The target is a colicin D immunity protein domain-containing protein from Thermaceae.

Target sequence: MFHPTRLTPYLELLEEFIADRLPADVFQAHLRTLWASDTTRYPLEVRRRLEHLVAYPDPAEGSSAVELKLEADRVRLELQDLFPG

Starting nanobody binder, numbered sequentially along its chain: EVQLQASGGGFVQPGGSLRLSCAASGAIFKILFMGWFRQAPGKEREFVSAIIDGGELIHYYADSVKGRFTISRDNSKNTVYLQMNSLRAEDTATYYCAWQIQDSSGNLYTYWGQGTQVTVSS

A model of the two together, with the target as the first chain:
Amino acid sequence: MFHPTRLTPYLELLEEFIADRLPADVFQAHLRTLWASDTTRYPLEVRRRLEHLVAYPDPAEGSSAVELKLEADRVRLELQDLFPG
Amino acid sequence: EVQLQASGGGFVQPGGSLRLSCAASGAIFKILFMGWFRQAPGKEREFVSAIIDGGELIHYYADSVKGRFTISRDNSKNTVYLQMNSLRAEDTATYYCAWQIQDSSGNLYTYWGQGTQVTVSS
Repeated sequence: MFHPTRLTPYLELLEEFIADRLPADVFQAHLRTLWASDTTRYPLEVRRRLEHLVAYPDPAEGSSAVELKLEADRVRLELQDLFPG
Repeated sequence: EVQLQASGGGFVQPGGSLRLSCAASGAIFKILFMGWFRQAPGKEREFVSAIIDGGELIHYYADSVKGRFTISRDNSKNTVYLQMNSLRAEDTATYYCAWQIQDSSGNLYTYWGQGTQVTVSS
């Protein structure tokens, strides 16, 4: 059963990255590791947003850390709007 | 419950070395992330180094510490180390370790140690 607190590790990670406390490669590696280990069955609107970031191209492969940070911030805000605390 | 204890800080002259340790206690099922962060007075906390387990253990370093700091773990996987060489005044900070752990039910938790002080000064 999905409970919004299952998003806490993702929201914390997103905030660390957006605040420039993590390099982009560390953020992507950590996010992908979290996602691969997570067995939660999320609602489609949550799954789609998290999978978008997990699949985001590496900065060294044609996307910039700035673009990734903008997408991370967008996903963070959208997830918070879906589950306002 | 998992508890983290960071240790090994101290006073050292520029060019010196220190080795930090972060020991975890409690029931640990799977460790995904083991990292070091630091915070100097009046500054934002910043990433220093981490080991991330995405199937293979990969070591990461902030640009400011590459070539000077080495992160490692012992074979028990309950202790992580940060070897800090060629220390500079700008490395002065409180160093915190953080681990992300998955329990046997699949829940994910982040734990932080209380920090250990590193002071690099003549």

Every structure here is a computed model, and every binding outcome is a prediction rather than a measurement.

In the first trial, with the starting design as the parent, are L32H and D53N together likely to reinforce the interaction? No, they likely undermine it severely. The parent's Leu32, in CDR1, rests against target Thr33 and Ser37, while its Asp53, in CDR2, only grazes Thr33. The variant cannot be placed reliably, and this trial cannot separate the two changes.

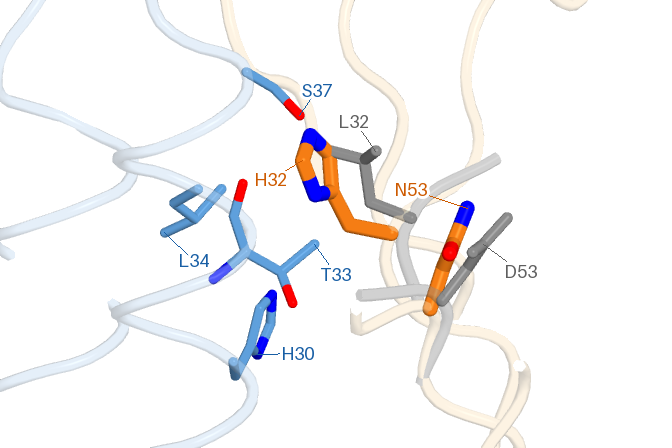
L32H and D53N laid onto the parent's pose near target His30, Thr33, Leu34 and Ser37, with old side chains gray, new ones orange and target residues blue. Dashes in these pictures mark polar contacts in a single prediction; some don't hold up in repeat predictions, and the text doesn't count them.

Would I52M make the binder hold the target more firmly? No, it is predicted to hold far less firmly. The parent's Ile52, in CDR2, lies against Ala29, His30 and Thr33 on a target helix. Methionine yields no dependable pose, suggesting that hydrophobicity alone is insufficient here.

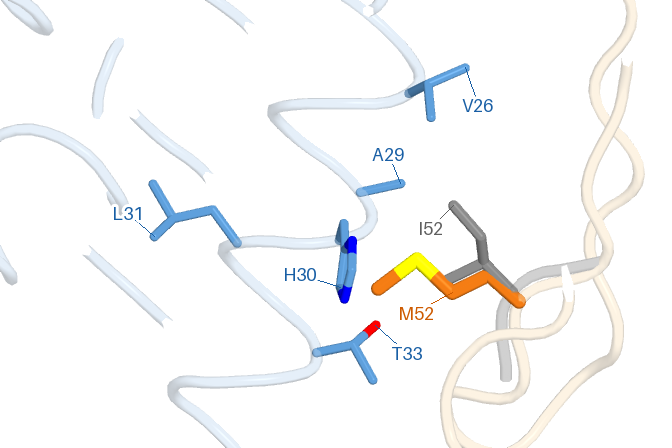
I52M laid onto the parent's pose near target Val26, Ala29, His30 and Thr33.

What does L32N do to complex formation? It is predicted to disfavour it. Asparagine is near leucine in size but polar, so it may replace the nonpolar contact with target Thr33 and Ser37 poorly. The variant's placement is uncertain.

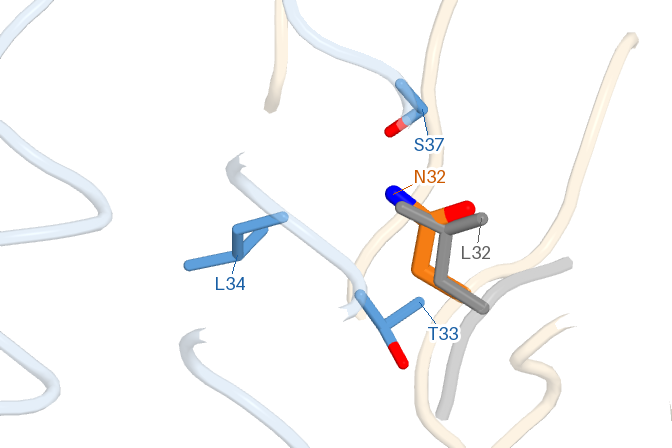
L32N with target Thr33, Leu34 and Ser37.

Could you say whether the binder attaches better after I52F? No, it is expected to attach much less well, and its pose is unresolved. A broad aromatic ring may not fit where isoleucine meets target Ala29, His30 and Thr33.

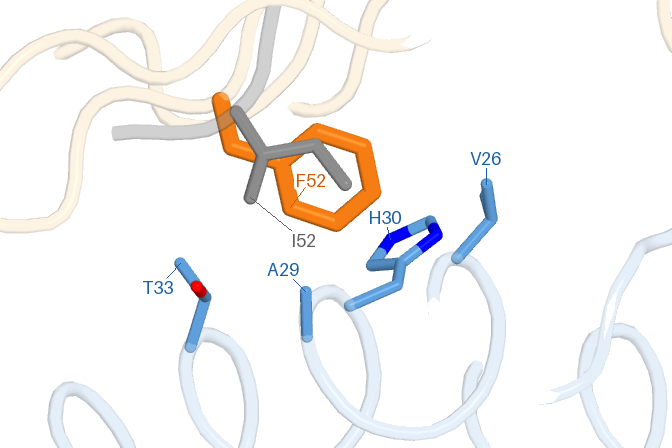
I52F with target Val26, Ala29, His30 and Thr33.

Is I52L likely to reinforce the interaction? No, it likely undermines it badly, leaving no trustworthy pose. Leucine has the same atoms as isoleucine but branches farther from the backbone, so precise shape seems to matter against this target helix.

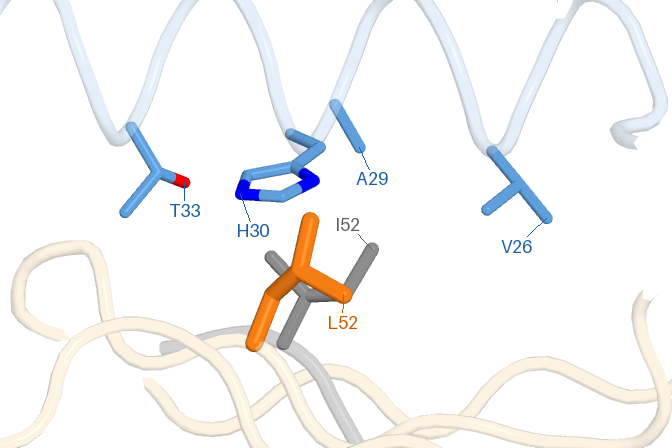
I52L with target Val26, Ala29, His30 and Thr33.

Would D53N alone give a firmer hold? No, the predicted hold is about as firm as before, and the parent stays. The binder's Asn53 brushes target Thr33 just as Asp53 does, so the charge appears dispensable. This points toward L32H as the trouble in the first trial, although it is not tested alone.

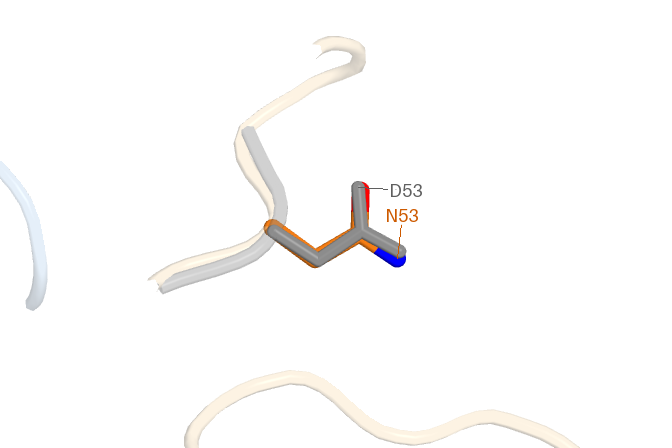
D53N, with no target residue close enough to be drawn.

How does L32K affect complex formation? It is predicted to leave it about the same, and the change is not kept. The binder adopts a different pose, in which its Lys32 skims target His30 instead of meeting Thr33 and Ser37. The tie therefore does not show that lysine can do leucine's job.

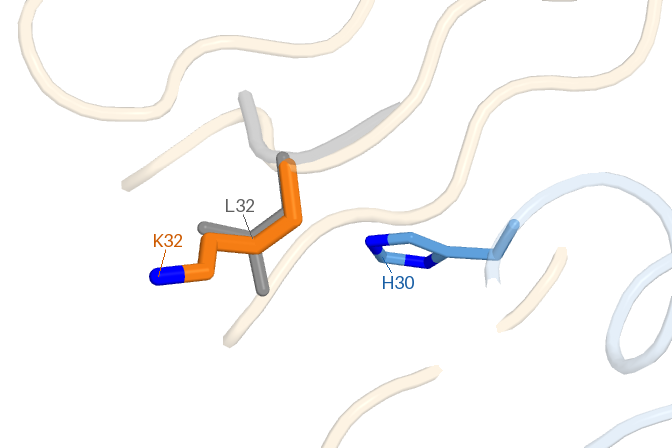
L32K near target His30, with the old binder laid onto the new pose.

Does the binder attach better after G54E and G106S? Yes, it is predicted to attach better, and this variant becomes the parent. In CDR2, Gly54 only grazes target Thr33, whereas Glu54 leans on target Ala29. In CDR3, Gly106 skims target Arg6, whereas Ser106 hydrogen-bonds to Thr39 in a target loop. The backbone of binder Asp53 also gains a hydrogen bond to target Thr33. Both new side chains offer contacts that glycine cannot, but neither can be credited alone.

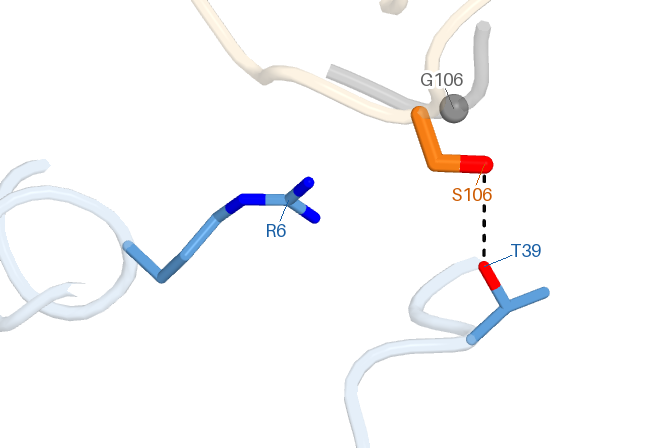
G106S with target Arg6 and Thr39.

Is F33Y likely to strengthen the interaction? No, it likely weakens it greatly. The parent's Phe33, in CDR1, sits against target His30, and the tyrosine variant has no reliable placement. The added hydroxyl may lack room or a hydrogen-bonding partner.

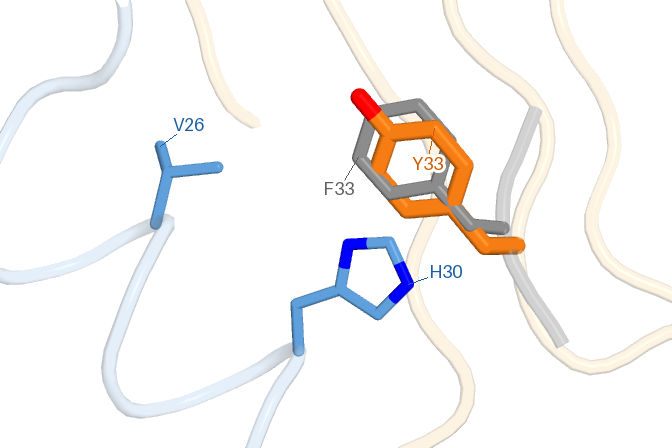
F33Y with target Val26 and His30.

Would L108M tighten the binder's hold? Yes, a firmer hold is predicted, and the change passes into the parent. In CDR3, Leu108 touches target Pro9 and Leu34; Met108 keeps those contacts and also reaches target Asp38. Its longer, flexible side chain probably covers this partly hydrophobic patch more fully.

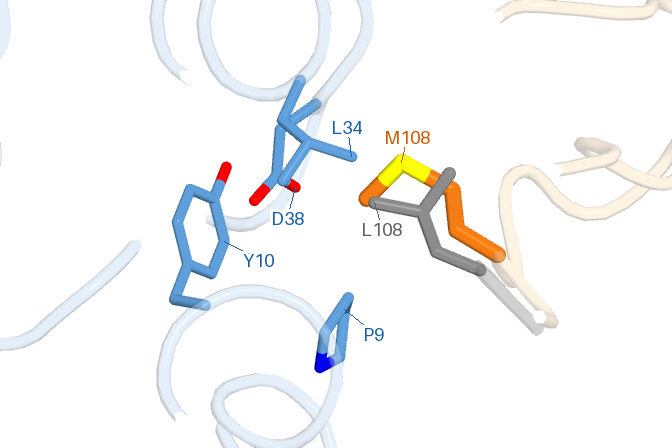
L108M with target Pro9, Tyr10, Leu34 and Asp38.

What is the effect of F33H on complex formation? It is predicted to be strongly disfavoured, with no settled pose. Histidine keeps a ring, but a smaller, more polar one, which may be a poor substitute for phenylalanine against target His30.

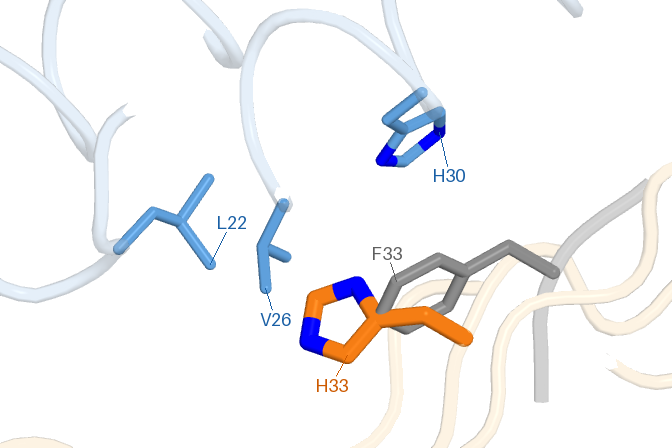
F33H with target Leu22, Val26 and His30.

Can you tell whether I52Y improves attachment? It is expected to make attachment far worse. The parent's Ile52 meets target Ala29 and His30, and Tyr52 extends this to Val26 and Thr33. Binder Glu54 gains a hydrogen bond to target Thr33, and binder Met108 reaches target Tyr10. However, target Thr33 loses its contact with binder Leu32 and its hydrogen bond to the binder's Asp53 backbone. The ring may displace its neighbours, though the contacts do not explain so large a drop.

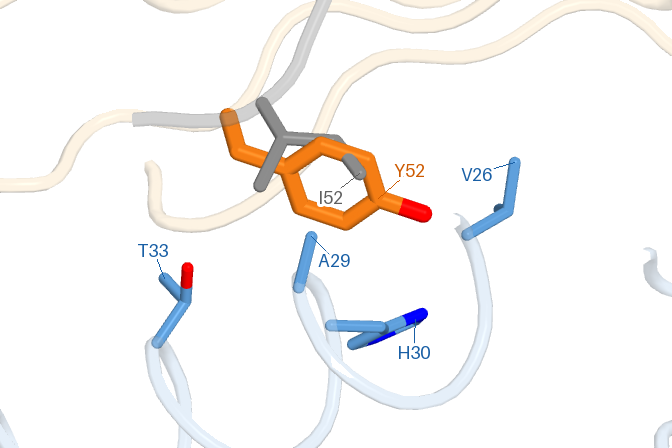
I52Y with target Val26, Ala29, His30 and Thr33.

Is the interaction likely to be reinforced by F33W? No, it is likely undermined sharply, and the binder's position becomes uncertain. Tryptophan's double ring may be too bulky for phenylalanine's place beside target His30.

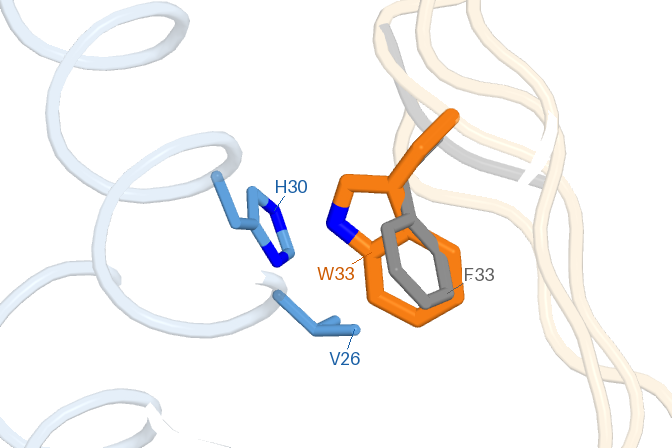
F33W laid onto the parent's pose near target Val26 and His30.

With F33L and E54R, would the binder hold more firmly? No, it is predicted to hold far less firmly, and no credible pose emerges. Leucine removes the ring that meets target His30. Arginine reverses the charge of binder Glu54, which in the current parent only lightly touches target Ala29 and Thr33. Either change could contribute.

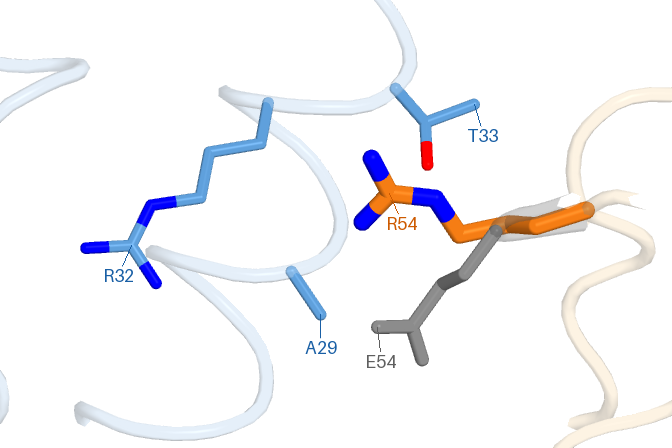
E54R laid onto the parent's pose near target Ala29, Arg32 and Thr33.

What do F33R and E54F together do to complex formation? They are predicted to disfavour it heavily, again without a dependable pose. One replaces the nonpolar ring at target His30 with a charged chain, and the other puts a ring where glutamate skims target Ala29 and Thr33. Their effects are inseparable, but the single changes at binder position 33 suggest that losing phenylalanine could suffice.

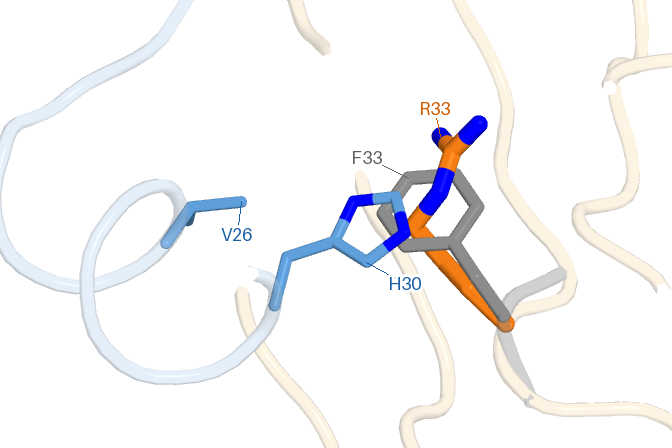
F33R laid onto the parent's pose near target Val26 and His30.

Could you say whether L32W helps the binder attach? No, attachment is predicted to be much poorer, and the pose is in doubt. Tryptophan may be too wide for leucine's place against target Thr33 and Ser37.

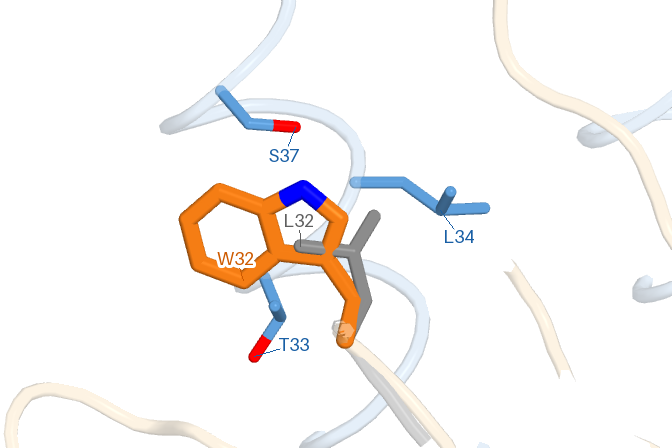
L32W with target Thr33, Leu34 and Ser37.

Is L32Y likely to reinforce the interaction? No, it likely undermines it greatly, and the binder cannot be positioned with assurance. Together with histidine and tryptophan, tyrosine suggests that rigid rings suit the surface at target Thr33 and Ser37 poorly.

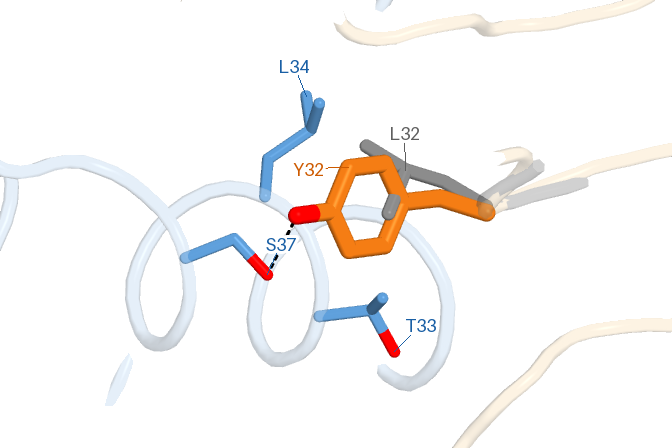
L32Y with target Thr33, Leu34 and Ser37.

Would Q100T give a firmer hold on the target? Yes, a far firmer hold is predicted, and the change is kept. In CDR3, Gln100 hydrogen-bonds to target His30 and presses against His30 and Leu34. Thr100 retains the hydrogen bond without that packing, while binder Met108 gains contact with target Tyr10. The shorter side chain may relieve crowding and make the bond at less cost in flexibility, although the contacts alone do not account for the size of the gain.

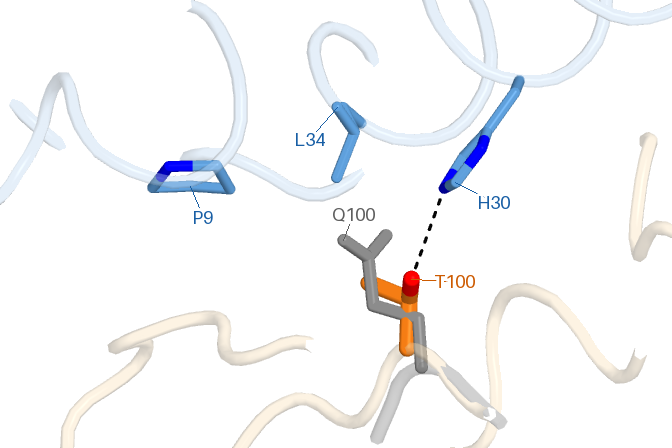
Q100T with target Pro9, His30 and Leu34.

The best design carries G54E, G106S, L108M and Q100T. Its modelled interface is confident, and it is predicted to bind far better than the starting design.

Final sequence: EVQLQASGGGFVQPGGSLRLSCAASGAIFKILFMGWFRQAPGKEREFVSAIIDEGELIHYYADSVKGRFTISRDNSKNTVYLQMNSLRAEDTATYYCAWTIQDSSSNMYTYWGQGTQVTVSS

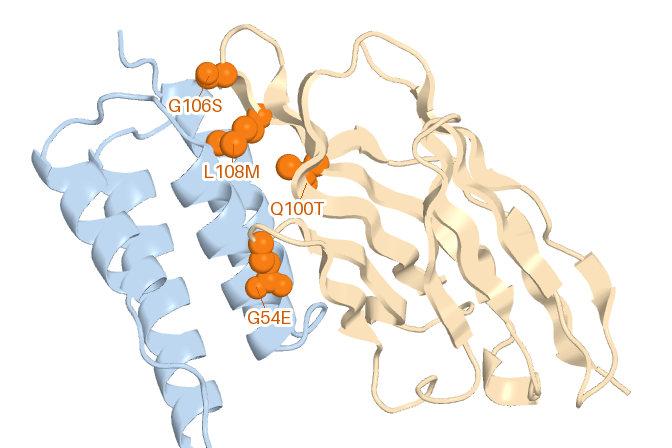
The whole final complex, with the target pale blue, the binder pale orange and side chains that differ from the start as orange spheres.

Against this target, the predictions favour closely fitted nonpolar side chains along the helix bearing Val26, Ala29, His30, Thr33 and Ser37. On the binder, that means Ile52, Phe33 and Leu32. In CDR3 they favour a short hydrogen-bonding Thr100 at target His30 and a flexible Met108 across target Tyr10, Leu34 and Asp38. Binder Glu54 and Ser106 are favoured as a pair, meeting target Ala29 and Thr39.

Other modelled contacts persist but are never varied. The binder's framework residues Phe37, Phe47 and Tyr60 cover target Leu22, Pro23, Asp25, Val26 and Ala29, and its Glu44 and Arg45 form salt bridges with target Arg21 and Glu16, respectively. Binder Gln102 hydrogen-bonds to the backbone of target Ser37, and binder Asn107 to target Arg6.

The predictions argue against rings or asparagine at binder position 32, and against replacing Phe33 or Ile52, even with close chemical relatives.